How does a small protein grip a surface that mixes arginines and lysines with acidic side chains and greasy patches? Burying a charge costs it its water, so the binder must supply polar partners in some places and hydrocarbon in others. That is the problem posed by our target, a 4'-phosphopantetheinyl transferase family protein from an unclassified Ruegeria.

The target: MALVDQISTTLTGLDIWSASLDDDATIDLDIALRSLNLVERSRADRFVYDRDRHRFVRGRGFLRQVLAGYLDCSAKDVAFTEIGNGKPTLASGPHFNLSHSRDRAVLAVSAERSVGIDLEFNDRRLASQGIAQSCFTESECAVLNTVSGAAWNQRFFAFWTAKEARMKLTGEGLSLAPKSIELELEDGWPIGIKHPSQPKCEVRFLDISPEVTCCIVS

The starting minibinder, 93 residues long: MDWLFEIFEMLDEYRDFFSSRAMNWLTRYLRRILNKYFGVDDDEDDDGDDLEDFDFEGLDKLTDEQMEEFEEELEEFEVLLDHRADKDWWDRF

Predicted structure:
């Protein structure tokens, strides 16, 4: 099982794994496919293009393979349940959350606490003023707009991924209004997230590469 | 105008990918764009999800600049919608 990368982190009790989705460097496509249940295979079949379907199959195989290591079972025997709006969980096992963007996936695993993770390629098409105005608070937009160009794009994705990771922490997704997730900012960067009924969430960014932004909330 | 009809088709096609609340949020996002250019919003309390209130016959009345801005906002929504459908499909059980 030398096909799964683990990203080093200073966070206690949190393991981070990464996968390549467009080749067999992390997991062989046929091995991944054989580990999936009937529901997952049916979901893969909704993709029109082979690239997208293969990425999904590898992503789910990667998830199953990593979790199987924590559970001492085979990948095909990992049994998911759901919380929130369909977030997969384990009834007896670690907390986890998977994110993908294009040909990459990351997986956070914790024995101790719920986790949300979001990985995004810094796609300028998504990083627009209109989307920012719809997803960020007025004060967050004001901070965002103190910079421009590449710095604006980087800050946009820092805000975006922090809110996304928070939505994924509970499995709420867009059911949790993005503006209701208030970022705690220091020098224009998220360092925490407020929620009306919970303690502040811890926010961490992983330095994976310059073209992606990756945020963990726990 | 072709972009708008394509977006309506995407919303319908991707309907199973989203929760009701997520779908409502996306519909309200689109409604906000439409209201900016074709507003018939006489009632401030009308926060409905439907899009049938808009009169698109007013397209000819938009300036060239307004039309470009409208199309740009529709492009942004299309990018957002496609992004959310992919992400939510992966994230669901």

Every structure and outcome here is computed, and none is measured. Each step mutates the binder and compares the result with the incumbent, the best design so far. Mutations carry forward only if they improve on it.

Q: What is your verdict on S19→H with E76→D: a help, a hindrance, or neither?

A: A predicted help, so both enter the incumbent. In a binder loop, H19 rests against the target's N85, which serine only grazed. On helix 4, the shorter D76 keeps the hydrogen bond to the target's S128 and the contact with I131. The binder's E13 also gains a backbone hydrogen bond to the target's R46. Either mutation could be responsible.

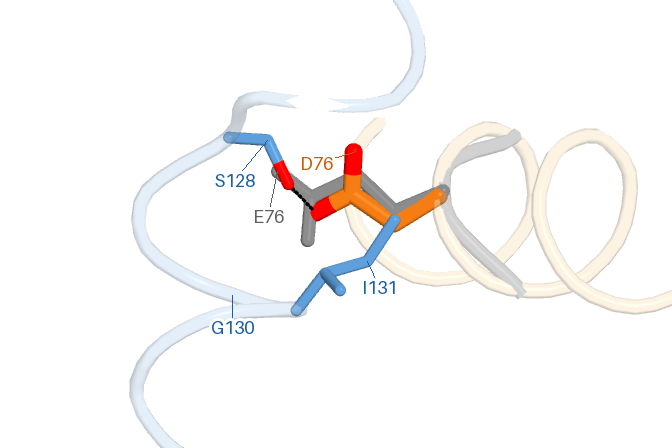
E76→D beside the target's S128, G130 and I131, with the old side chain gray, the new one orange and target residues blue. The close-ups each come from a single predicted structure, whose polar contacts are dashed; some don't hold up in repeat predictions, and the text doesn't count them.

Q: Would a variant with H19→L and L80→K bind more weakly or more strongly?

A: Far more weakly, by prediction. The binder no longer settles into a reliable position, so there are no new contacts to read. L80, on helix 4, had lain against the target's W160. A charge may suit that greasy spot poorly, though losing H19 could also matter.

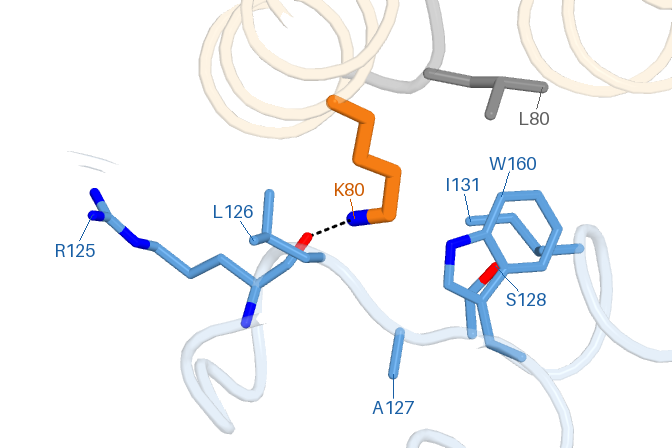
L80→K near the target's L126, I131 and W160.

Q: Do W25→H and F93→Y make the binder stickier?

A: No, less sticky in the model. On helix 2, W25 covers the target's C135, L174 and P178; histidine reaches only L176 and P178. At the binder's tip, Y93 keeps the target's F80, P88 and G86 but loses R43, T81 and E82. Both sites give up contact, so we cannot divide the blame.

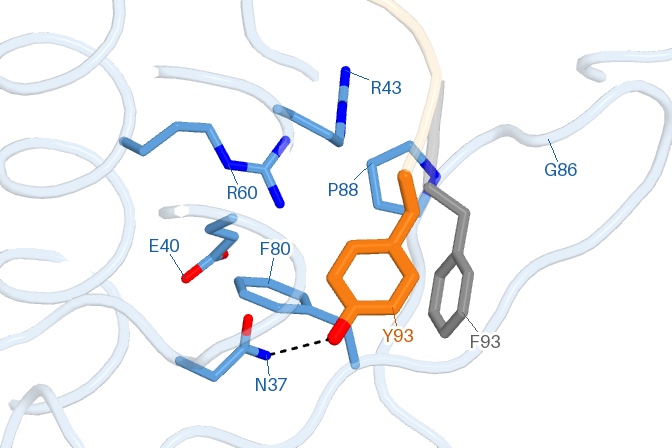
F93→Y among the target's R43, F80, G86 and P88.

Q: Which way does binding move with Y29→F?

A: Steeply downward, as computed. This helix 2 ring lies against the target's S134 with or without its hydroxyl. Elsewhere some contacts form, while the binder's E13 and F17 let go of the target's R46. The hydroxyl seems to matter, but the local contacts do not explain so large a drop.

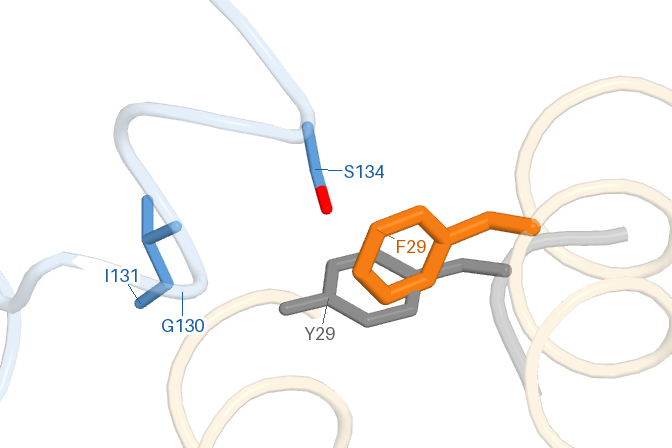
Y29→F beside the target's G130, I131 and S134.

Q: How do you judge W89→K with F93→Y: help, hindrance, or neither?

A: A predicted hindrance. W89, on helix 4, spreads across the target's R43, R46 and F47, whereas lysine keeps only a backbone hydrogen bond to R43. An indole can lie flat against arginines that would repel a lysine, a plausible cause. But Y93 also loses the target's T81, so neither mutation is isolated.

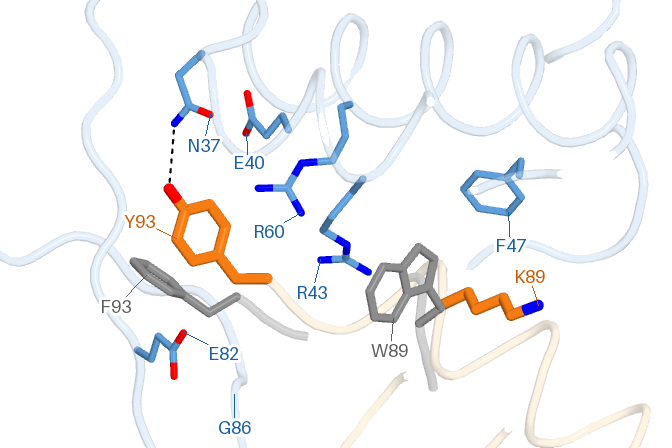
W89→K and F93→Y near the target's R43, F47, E82 and G86.

Q: Should H83→Y bind more weakly than the incumbent, or more strongly?

A: Probably neither; the predictions are roughly equal, and histidine stays. On helix 4, tyrosine preserves the hydrogen bond to the target's E120 and the contact with L126, adds a hydrogen bond to W160, and reaches R124. A busier interface need not be a better one. The link from the binder's E13 to the target's R46 also vanishes, at no evident net cost.

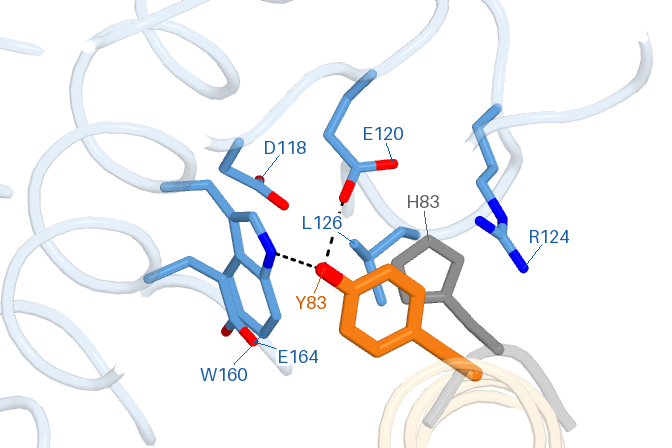
H83→Y among the target's E120, R124, L126 and W160.

Q: Is the binder stickier with R21→G?

A: Yes, it is predicted to be stickier, and G21 joins the incumbent. On helix 2, arginine leaned on the target's S175; glycine merely brushes L174 and S175. The contacts do not explain the gain. Perhaps a long, charged side chain costs more to confine here than it earns.

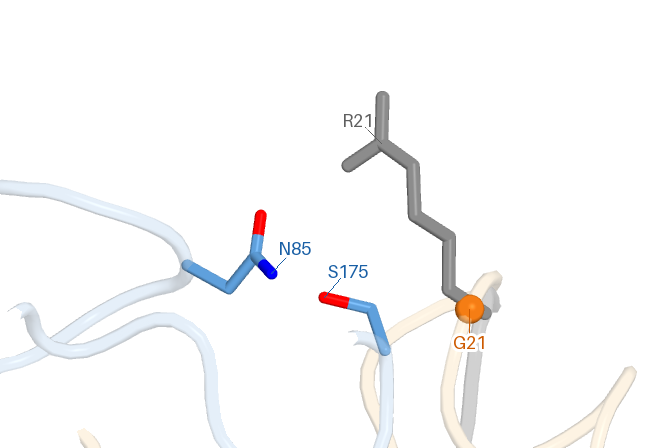
R21→G near the target's N85 and S175.

Q: In which direction do F17→E and W25→S take binding?

A: Far downward, in the prediction. On helix 1, E17 replaces ring packing against the target's R46 with a salt bridge, while the binder's D16 loses its own bridge to that arginine. S25 hardly reaches the target's L174 and P178 and leaves C135. Uncovering that hydrophobic patch is a likely cost, though both mutations may contribute.

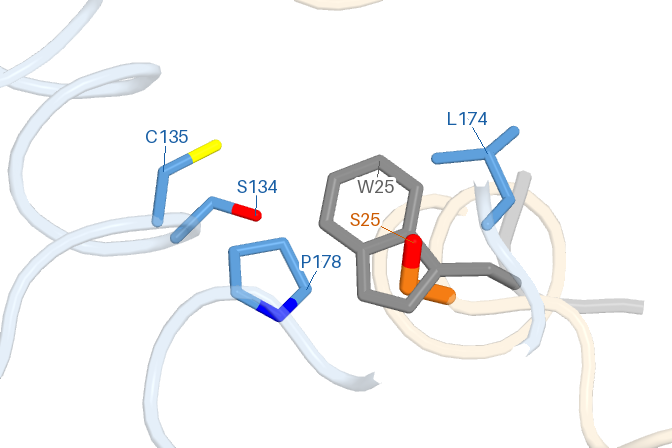
W25→S beside the target's C135, L174 and P178.

Q: What is your call on D91→F: does it help, hinder, or do neither?

A: It is expected to hinder. D91, on helix 4, forms a salt bridge with the target's K168. Phenylalanine lies against the target's K87 and K168 but cannot pair with their charges. This spot appears to prefer an acid to extra hydrocarbon.

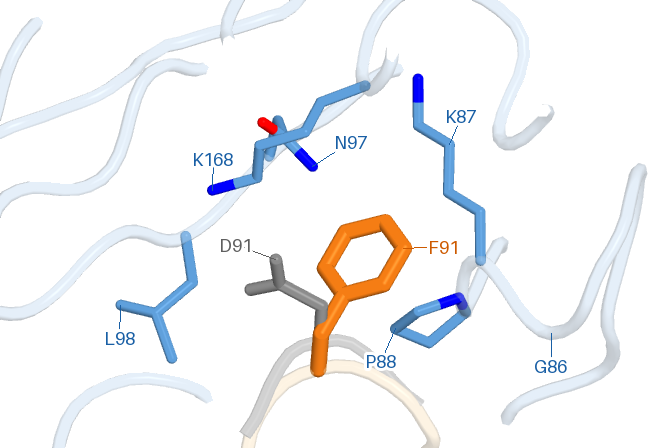
D91→F near the target's K87, P88 and K168.

Q: Weaker or stronger, with F17→Y and L26→V?

A: Much weaker, the model says. Y17 only skims the target's R46, where phenylalanine made firm contact. On helix 2, L26 just reached the target's L174, and valine makes no lasting contact. These small losses hardly explain the fall. Valine's poorer fit in helices might contribute, but the two effects cannot be separated.

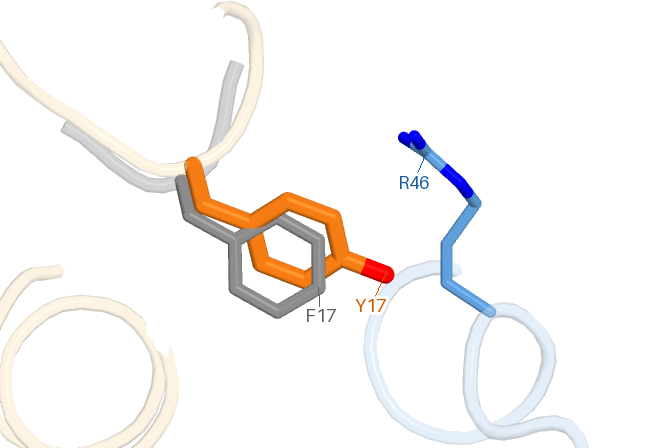
F17→Y beside the target's R46.

Q: Does pairing Y29→F with F93→Y give a stickier binder?

A: No, a less sticky one by prediction. In the present incumbent, Y29 hydrogen-bonds to the target's S134, which phenylalanine cannot do. Y93 gains hydrogen bonds to the target's N37 and R43 but leaves P88. Since Y29→F fares badly alone, it is the likelier culprit.

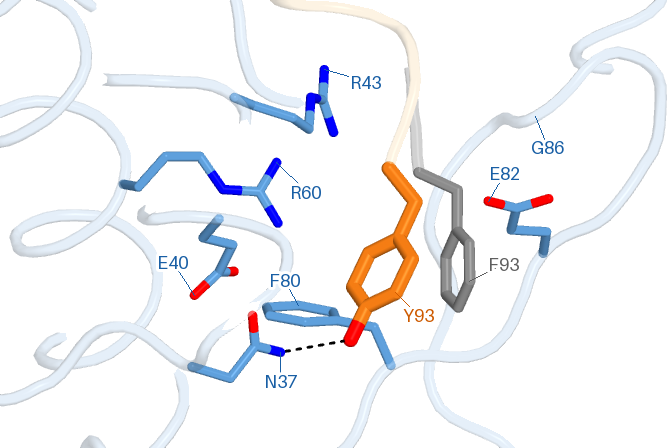
F93→Y among the target's N37, R43, F80 and E82.

Q: Where does binding go with W25→H alone?

A: Downward, as modelled. Histidine still touches the target's L174 and P178 but falls short of C135, and the binder's D16 loses its salt bridge to the target's R46. With the mutation isolated, we can more safely infer that this patch favors tryptophan's broad, greasy face over a smaller polar ring.

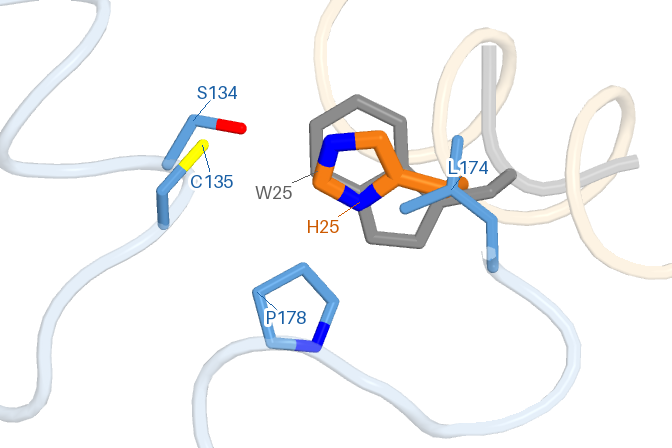
W25→H beside the target's C135, L174 and P178.

Q: Are Y29→F and L80→F a help, a hindrance, or neither?

A: A large predicted hindrance. Both new rings reach the target's I131, and the binder's F80 retains W160. Yet the hydrogen bond to the target's S134 is gone, and the binder's D76 loses its contact with I131. Y29→F alone produces a large drop too, so we learn little about phenylalanine at position 80.

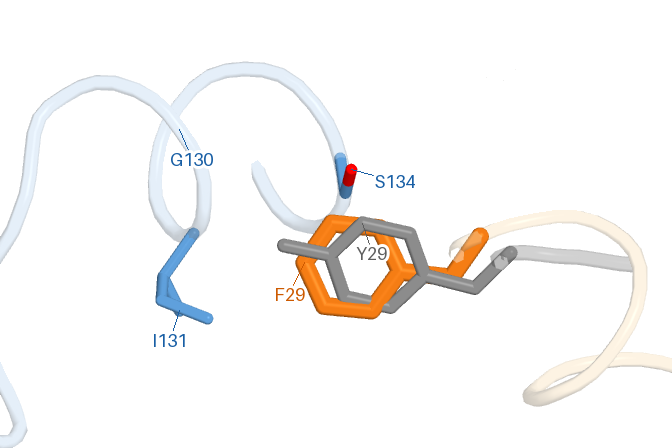
Y29→F near the target's G130, I131 and S134.

Q: Would R92→V weaken binding or strengthen it?

A: Weaken it, according to the prediction. R92, in the binder's terminal loop, sits near the like charge of the target's R43. Valine removes that apparent repulsion and makes a backbone hydrogen bond with the target's K87. However, the binder's W89 loses its bond to the target's R43 backbone, so the neighborhood may be disturbed.

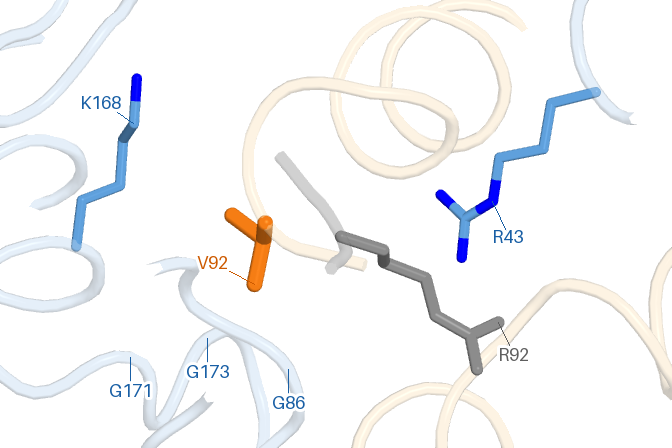
R92→V near the target's R43, G86 and K168.

Q: Do D76→E and F93→Y add stickiness?

A: No, predicted stickiness is about equal, so neither is kept. The restored E76 still hydrogen-bonds to the target's S128 and touches I131. Y93 keeps phenylalanine's contacts and adds the target's N37 and E40. Both mutations may be tolerated, or their effects may cancel.

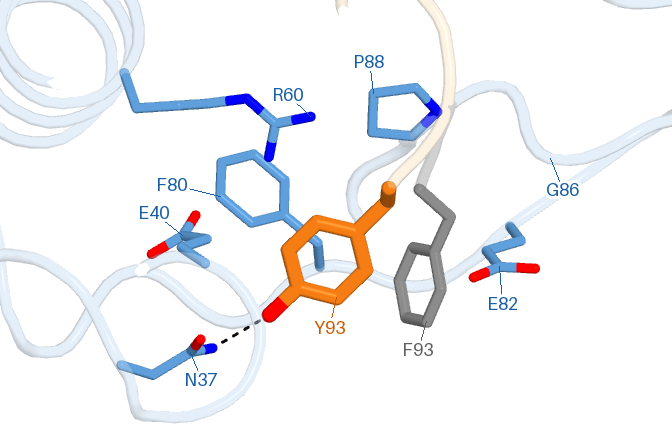
F93→Y among the target's N37, E40, F80 and P88.

Q: Which way does R92→N send binding?

A: Downward, in the calculation. Neutral N92 makes a backbone hydrogen bond to the target's R43, but the binder's W89 again loses its bond to that residue's backbone. Both a greasy and a polar replacement fall short, suggesting that arginine helps arrange the binder's tail despite the nearby positive charge.

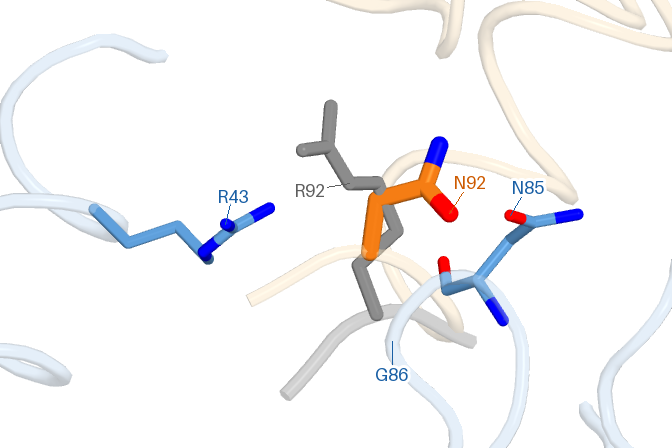
R92→N near the target's R43, N85 and G86.

Q: And your verdict on D16→W with D91→W?

A: A hindrance, as predicted by the model. On helix 1, W16 gives up the salt bridge to the target's R46 and scarcely touches it. W91 leans on the target's K87 and abandons K168, while the binder's F93 loses its backbone bond to the target's G86. Bulk seems a poor substitute for charge pairing, consistent with D91→F, though neither tryptophan is tested alone.

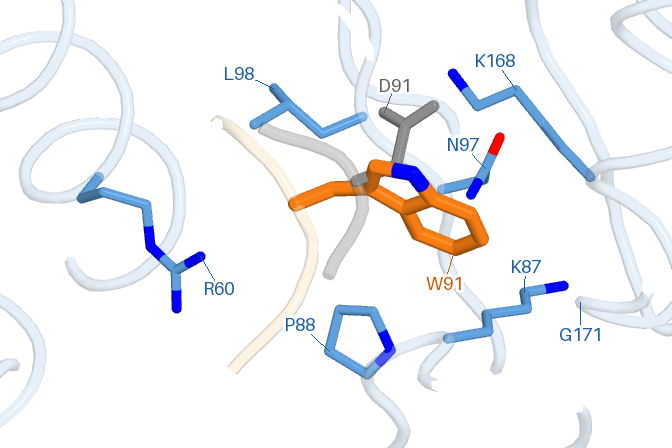
D91→W near the target's R60, K87 and K168.

The best design overall carries S19→H, R21→G and E76→D. It is predicted to bind better than the start, with a confidently modelled interface.

Its sequence: MDWLFEIFEMLDEYRDFFHSGAMNWLTRYLRRILNKYFGVDDDEDDDGDDLEDFDFEGLDKLTDEQMEEFEEELEDFEVLLDHRADKDWWDRF

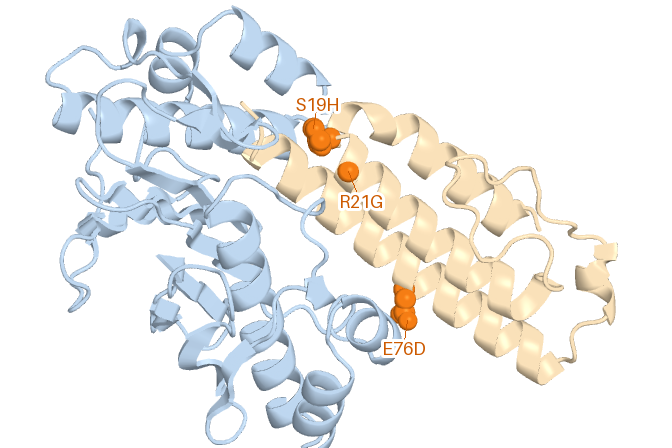
The final complex, with the target pale blue, the binder pale orange and the side chains that differ from the start as orange spheres.

So what does this target want? The predictions favor an interface built around the binder's helix 4 and tail. W90 nestles among the target's L21, R55, F56, G59, L98 and H100. The binder's K87 pairs with the target's D118 and E120, its R84 with E164, and its D86 with H100. These positions are never mutated, so their importance is inferred from contacts alone.

Around that core, the predictions favor broad aromatic faces: W25 on the target's C135, L174 and P178, and, less certainly, W89 and F17 against its R46. They favor tyrosine's hydroxyl at binder position 29, an acid at 91 facing the target's K168, and arginine at 92. Glycine beats arginine at 21. Histidine at 19, an acid at 16 and leucine at 80 are worth keeping, though they are only tested in pairs. There appears to be latitude for histidine or tyrosine at 83, either acid at 76, and perhaps either phenylalanine or tyrosine at 93.

The predictions argue against shrinking W25, removing the Y29 hydroxyl, trading salt bridges for bulky rings, or replacing R92 merely because a like charge sits nearby.